The starting design is a helical minibinder of 88 residues, modelled against a nucleotidyltransferase domain-containing protein. All structures and binding changes described here are computed predictions, not experimental observations.

Target sequence: MEFWNDIAIEKSWKVLIGLRKEIDFILIGGWACYLLTHTIKSKDIDIIVDFEGLEKLRKKHPLKKTPFLKKYEALIEGISIEIYVPFYSVFAIPPEEIQKFSIQVEGFRIPEPEILLILKQQAELARKDSVKGQKDRVDIINLLMNSELI

Starting binder sequence: MSRYLKIYLRLLKALIKSGNKKRLKNILEIIKSSLDYILEIIEAAKNEKALRVFEKIDELVSKFEDVFPIDDEDEFKKKAEEIIEEFE

Predicted starting complex, target first:
Amino acid sequence: MEFWNDIAIEKSWKVLIGLRKEIDFILIGGWACYLLTHTIKSKDIDIIVDFEGLEKLRKKHPLKKTPFLKKYEALIEGISIEIYVPFYSVFAIPPEEIQKFSIQVEGFRIPEPEILLILKQQAELARKDSVKGQKDRVDIINLLMNSELI
Amino acid sequence: MSRYLKIYLRLLKALIKSGNKKRLKNILEIIKSSLDYILEIIEAAKNEKALRVFEKIDELVSKFEDVFPIDDEDEFKKKAEEIIEEFE
Repeated sequence: MEFWNDIAIEKSWKVLIGLRKEIDFILIGGWACYLLTHTIKSKDIDIIVDFEGLEKLRKKHPLKKTPFLKKYEALIEGISIEIYVPFYSVFAIPPEEIQKFSIQVEGFRIPEPEILLILKQQAELARKDSVKGQKDRVDIINLLMNSELI
Repeated sequence: MSRYLKIYLRLLKALIKSGNKKRLKNILEIIKSSLDYILEIIEAAKNEKALRVFEKIDELVSKFEDVFPIDDEDEFKKKAEEIIEEFE
């Protein structure tokens, strides 16, 4: 892993910790997988935030809206934050359904491992032959190899 | 019944109730597309509990494939709910 990659990962974690103090959210994506497996850390942050949390973020950070994907993006200290909203965002499993299937891990609310696995399967299928797709595949393997989760 | 299968069934029941057959089909296709290599991974890890769970998930997906051609939405929902009950 390159030196600059490690810096981005450290910054991403610090931004994530800061967000946890600021709003309530469900953490998904690579950081959620890391919390369950402690294998691969993430540079990006992916979260599900209700409208109350979205308004709190909007007051402190510029949000870019992606209308055709019905999601928001923030850039905080150079870290990309993908924001999905229940009853609004387009996602394979509706975010409002994911809300019903969450647990607490290390102070973060994340999807049940079973739900997270489906989300990673979708991501891997969409990105199959890319570096991100290969990372998704490793995350899937790591989730499955953790017998405590299954 | 394993926790993993319980969560899957709860998700599928919620999706059936929502009435979005296309979304339900897409999610099951996502699950199916990776099943072969997931079963290989679980078998290599010698996790017999996980193996039994994912073999049941494979059976579940196969049963849904039999009912997805049904065009009538009420008949589809009835058949889909019967599949869920079989695994509960």

The binder's helix 1 lies along target F101, E114 and I115, with its R3 forming salt bridges to target E112 and E114. Helix 2 runs from target A92, past Q121 and L125, to I140 and M145. Helix 3 rests against target L117, L144 and I150. This design is the first baseline, the best so far against which each candidate is compared.

## Position 54

Does F to W at position 54 make the binder less sticky toward the target? Yes, it is predicted to be less sticky.

In helix 3, F54 packs against target L117 and L144, whereas W54 finds no lasting contact. Binder I41 also loses target L144. The larger ring may fit this hydrophobic patch poorly. The baseline stays.

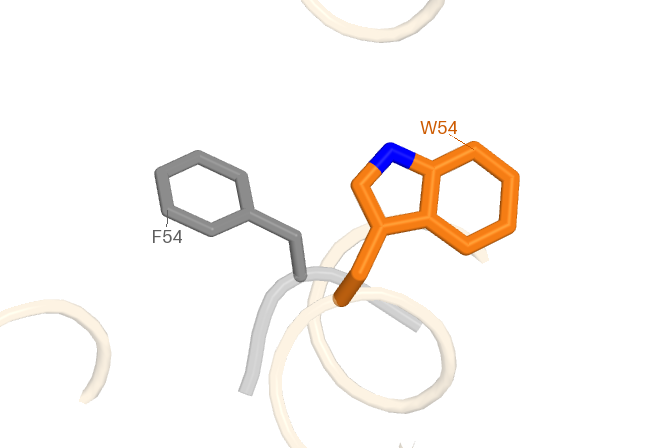
F to W at position 54, with the old binder laid onto the new pose and no target residue near enough to draw; close-ups show old side chains in gray, new ones in orange and target residues in blue. Each close-up shows one of several predicted models, with close polar atoms joined by dashes; some don't hold up in repeat predictions, and the text doesn't count them.

## Position 33

What does S to I at position 33 do to target engagement? It probably weakens it.

Both side chains touch target L125 from helix 2, so the added hydrophobic bulk finds no new partner. A hydrogen bond from the backbone of binder I31 to target Q121 disappears, but the contacts offer no clear explanation. S33 is kept.

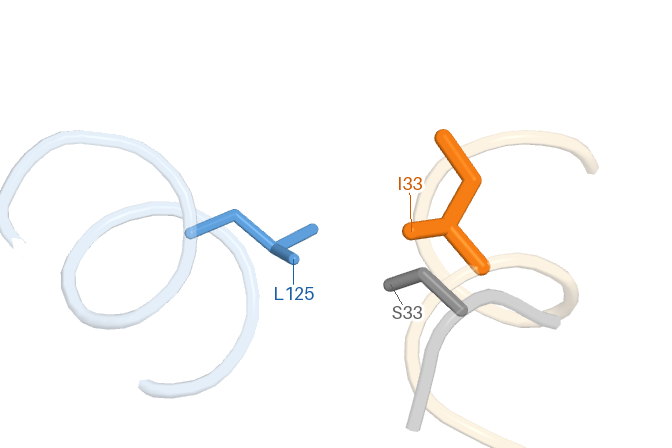
S to I at position 33, beside target L125.

## Positions 4 and 7

True or false: Y to F at position 4, with I to M at position 7, would cost some binding? True, the model predicts a loss.

In helix 1, F4 keeps target E114 and L117 but trades I150 for L149. M7 touches the same target residues as I7, namely F101, E112, E114 and I115, while binder L11 loses F101. Flexible methionine may support this packing less well, though the replacements are not tested apart here. Neither is kept.

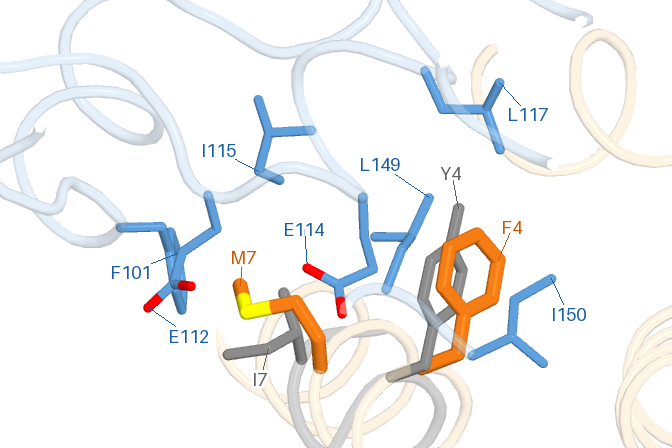
Y to F at position 4 and I to M at position 7, with target residues including F101, E114, L117 and L149.

## Positions 42 and 54

How does a candidate with I to Y at position 42 and F to L at position 54 compare with the baseline? It is expected to bind about as tightly.

I42 in helix 2 has no stable target contact, but Y42 packs against target L144 and hydrogen-bonds to its backbone. L54 gives up the phenylalanine's contacts with target L117 and L144, and binder A45 loses target M145. Gains and losses may cancel. The baseline is unchanged.

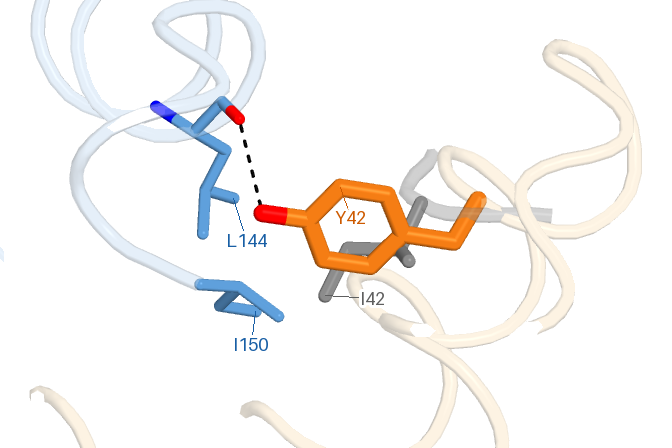
I to Y at position 42, with target L144 and I150.

## Positions 3 and 10

With R to M at position 3 and R to K at position 10, is the binder less sticky? Yes, far less, according to the prediction.

Uncharged M3 cannot keep the salt bridges to target E112 and E114, and only grazes L149 and I150. Further along helix 1, K10 pairs with target E112 in place of the arginine's packing on F101. Binder I7 and L11 lose contacts too. Together, the replacements seem to unsettle this helix, and both arginines stay.

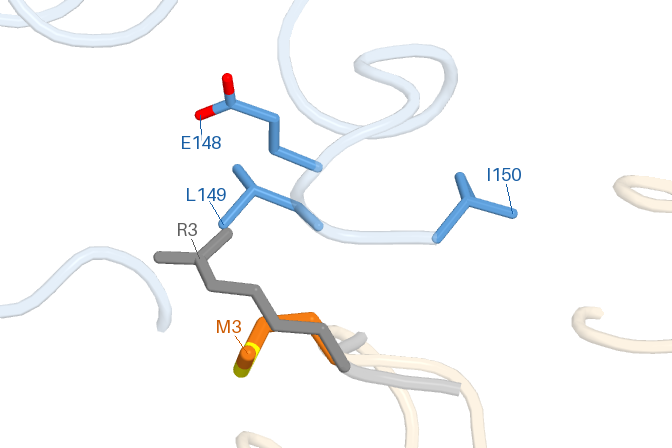
R to M at position 3, with the old binder laid onto the new pose, near target E148, L149 and I150.

## Positions 34 and 54

What follows for engagement from S to E at position 34 and F to L at position 54? It is probably much weaker.

The model cannot place this candidate reliably, so its contacts are unknown. The small S34 of helix 2 sits against target Q121, where a longer, charged side chain may not fit. L54 was tolerated alongside Y42, which casts suspicion on E34 without isolating it. Both replacements are dropped.

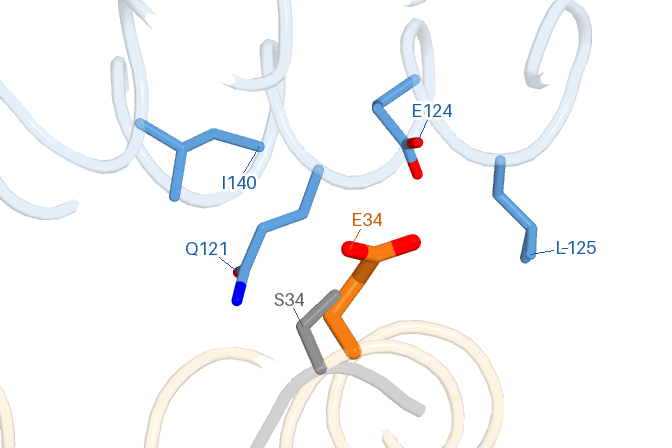
S to E at position 34, with target Q121, E124, L125 and I140.

## Position 27

Is it true that I to D at position 27 would cost binding? True, and the predicted loss is large.

I27 in helix 2 covers target A92 and I93, and with aspartate there is no trustworthy binding arrangement. Burying a carboxylate against nonpolar side chains is probably costly, and aspartate also tends to destabilize helices. I27 remains.

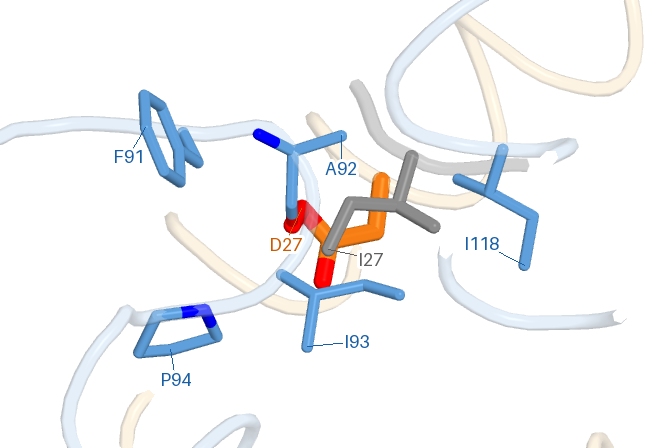
I to D at position 27, with target residues including A92, I93 and P94.

## Position 30

How does I to D at position 30 bind relative to the baseline? Far more weakly, the model predicts.

One helical turn beyond position 27, I30 nestles among target Q121, Q122 and L125. The aspartate candidate again has no dependable placement. Although glutamines have polar tips, this site seems to need hydrophobic packing against their stems and the leucine. The baseline holds.

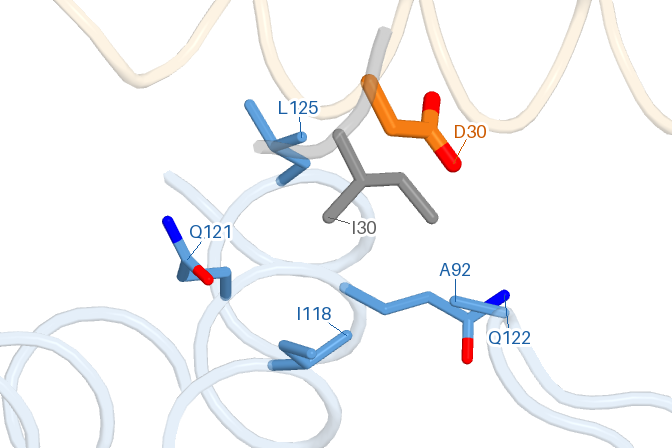
I to D at position 30, with target residues including Q121, Q122 and L125.

## Position 31

Does the binder become less sticky with I to S at position 31? No, it is predicted to become stickier.

In helix 2, I31 packs against target I118 and hydrogen-bonds through its backbone to Q121, which S31 merely brushes. Binder R3 packs more closely on target E114, while binder Y8 loses E114 and binder I27 loses target A92. These contacts do not explain the gain, though a smaller residue might relieve crowding. This candidate becomes the baseline.

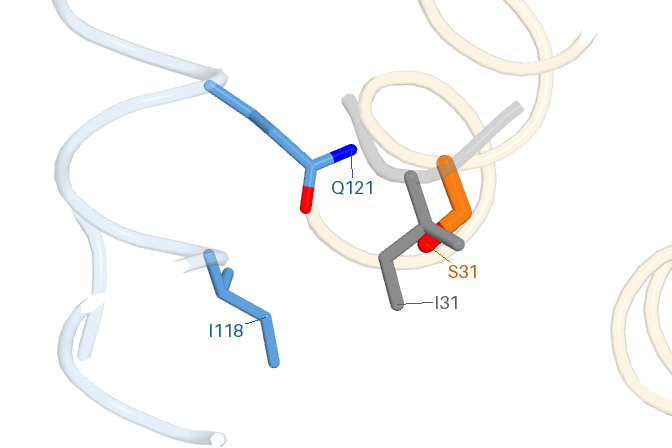
I to S at position 31, with target I118 and Q121.

## Positions 33 and 37

What do S to N at position 33 and Y to W at position 37 mean for engagement? It is probably stronger.

Both lie in helix 2. N33 keeps the contact with target L125, while W37 retains the tyrosine's partners, target R137 and I140, and reaches I141. Binder I38 gains target I140, although binder I41 loses L144. The broader ring plausibly covers more hydrophobic surface, but its share of the gain is not isolated. Both join S31 in the baseline.

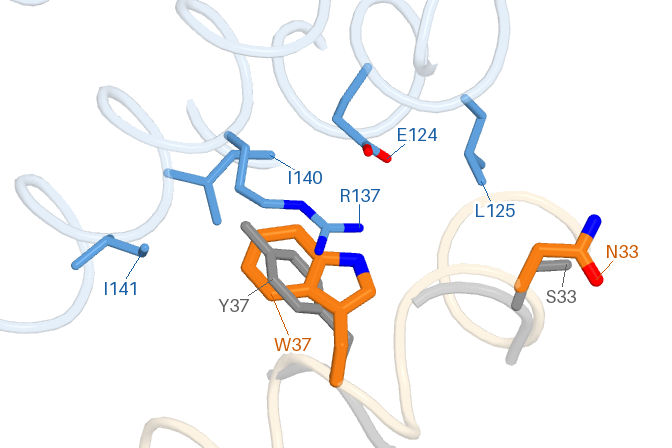
Y to W at position 37 and S to N at position 33, with target residues including L125, R137, I140 and I141.

## Position 41

True or false: I to V at position 41 would sacrifice binding? False, binding is predicted to be retained.

Valine is one carbon smaller, yet it still meets target I141 from helix 2, so the extra carbon appears dispensable. With no clear advantage, the baseline keeps I41.

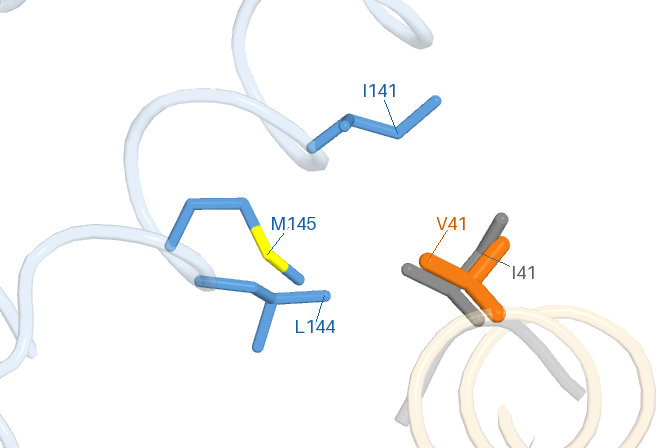
I to V at position 41, with target I141, L144 and M145.

## Positions 11 and 53

Against the baseline, how does L to A at position 11 with V to L at position 53 fare? Its predicted binding is much weaker.

The model finds no convincing way to seat this candidate. In the baseline, L11 of helix 1 fills the space among target I93, F101 and I115, and V53 of helix 3 touches target I150. Alanine would likely leave a hydrophobic cavity, though the larger L53 could also interfere. Neither is adopted.

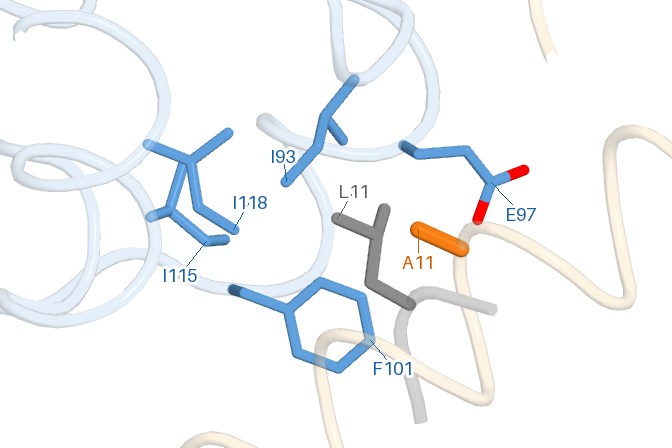
L to A at position 11, with target residues including I93, F101 and I115.

## Positions 26 and 47

Do N to W at position 26 and N to H at position 47 leave the binder less sticky? No, the model makes it stickier.

Neither asparagine has a persistent target contact. W26 in helix 2 lies across the target loop of V90, F91 and A92, and binder R23 and I27 also pick up A92. H47, in a binder loop, only skims target L144, S147 and I150, while binder A50 loses I150. The tryptophan's new packing is the likelier contributor, but the pair is only tested together. Both enter the baseline.

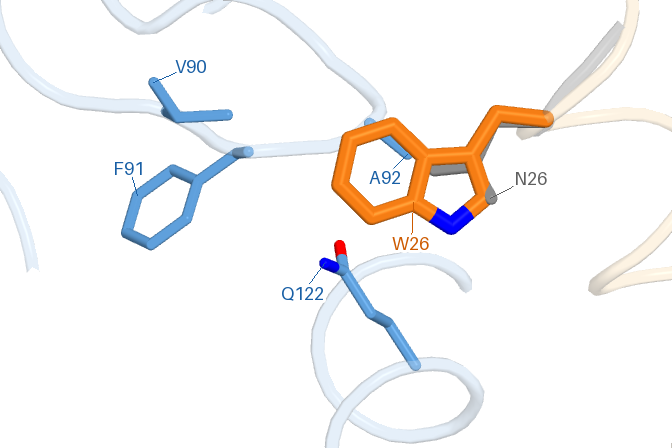
N to W at position 26, with target V90, F91, A92 and Q122.

## Positions 4 and 15

How does engagement respond to Y to V at position 4 and L to N at position 15? It probably changes little.

V4 loses target E114, keeps L117 and packs against L149, with which both it and binder R3 form backbone hydrogen bonds. Polar N15 gives up the leucine's contact with target P94, and R3 loses its salt bridge to target E112. Helix 1 seems to exchange one set of contacts for a comparable one. The baseline stays.

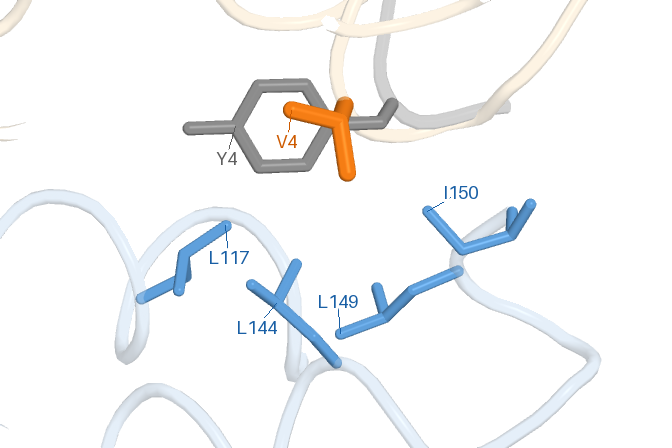
Y to V at position 4, with the old binder laid onto the new pose, near target L117, L144, L149 and I150.

## Position 4

Would it be true to say that Y to F at position 4, on its own, costs binding? No, predicted binding is about the same.

F4 packs against target E114 and L117 just as Y4 does, and binder A50 regains target I150, so the hydroxyl seems unnecessary. This points to M7 as the cause of the earlier loss, although the baseline has since changed. Y4 is retained.

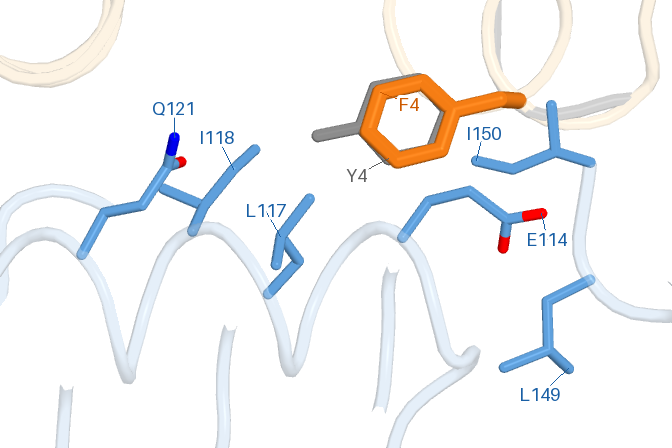
Y to F at position 4, with target residues including E114, L117 and I150.

## Positions 10 and 84

How tightly does a candidate with R to F at position 10 and I to V at position 84 bind? Less tightly than the baseline, the model predicts.

Like R10, F10 touches target F101, but binder L11 loses target F101 and I115, and binder I7 loses target E112. Position 84, in helix 4, has no regular target contact either way. New hydrogen bonds from binder N33 to target E124 and K128 apparently do not compensate. The ring may displace its helix 1 neighbours, though an effect of V84 on the fold cannot be excluded. Neither is carried forward.

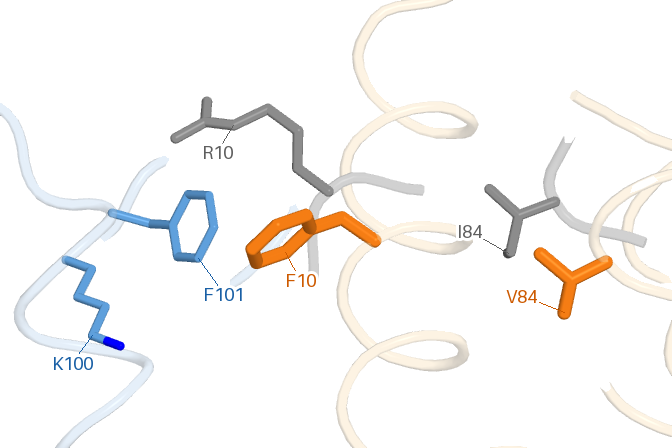
R to F at position 10 and I to V at position 84, with target K100 and F101.

## The resulting design

The best design carries W26, S31, N33, W37 and H47. It is predicted to bind far better than the starting design, with a confidently modelled interface.

Its sequence: MSRYLKIYLRLLKALIKSGNKKRLKWILEISKNSLDWILEIIEAAKHEKALRVFEKIDELVSKFEDVFPIDDEDEFKKKAEEIIEEFE

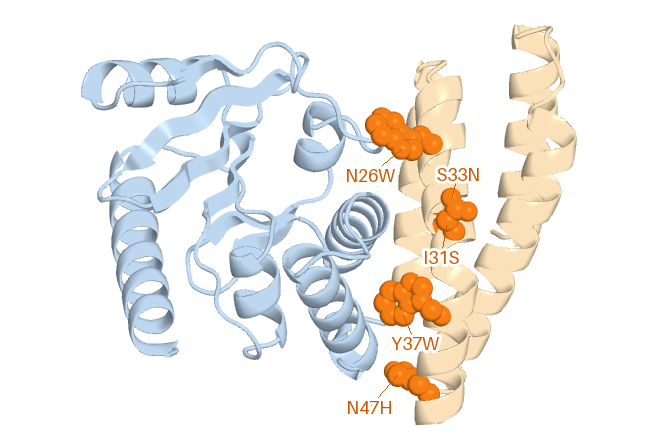
The whole final complex, with the target in pale blue, the binder in pale orange and side chains that differ from the start as orange spheres.

## What does this target want from a binder?

The predictions favor a hydrophobic interface with charged support at its edge. On binder helix 1, I7 and L11 cover the region around target I115, R3 pairs with the acidic target E112 and E114, and R10 rests on target F101. On helix 2, they favor nonpolar I27 and I30 against target A92, I93 and L125, with small residues at positions 31 and 34 near target Q121. Tryptophans at 26 and 37, each introduced with another replacement, extend the packing to the target's V90 loop and I141. On helix 3, phenylalanine at 54 suits target L144.

Binder positions 4 and 41 tolerate the smaller hydrophobic residues tried. The predictions argue against aspartate at 27 or 30, isoleucine at 33 and tryptophan at 54. Less certainly, since these came in pairs, they also discourage methionine at 7, alanine at 11, glutamate at 34 and replacing the arginines at 3 and 10.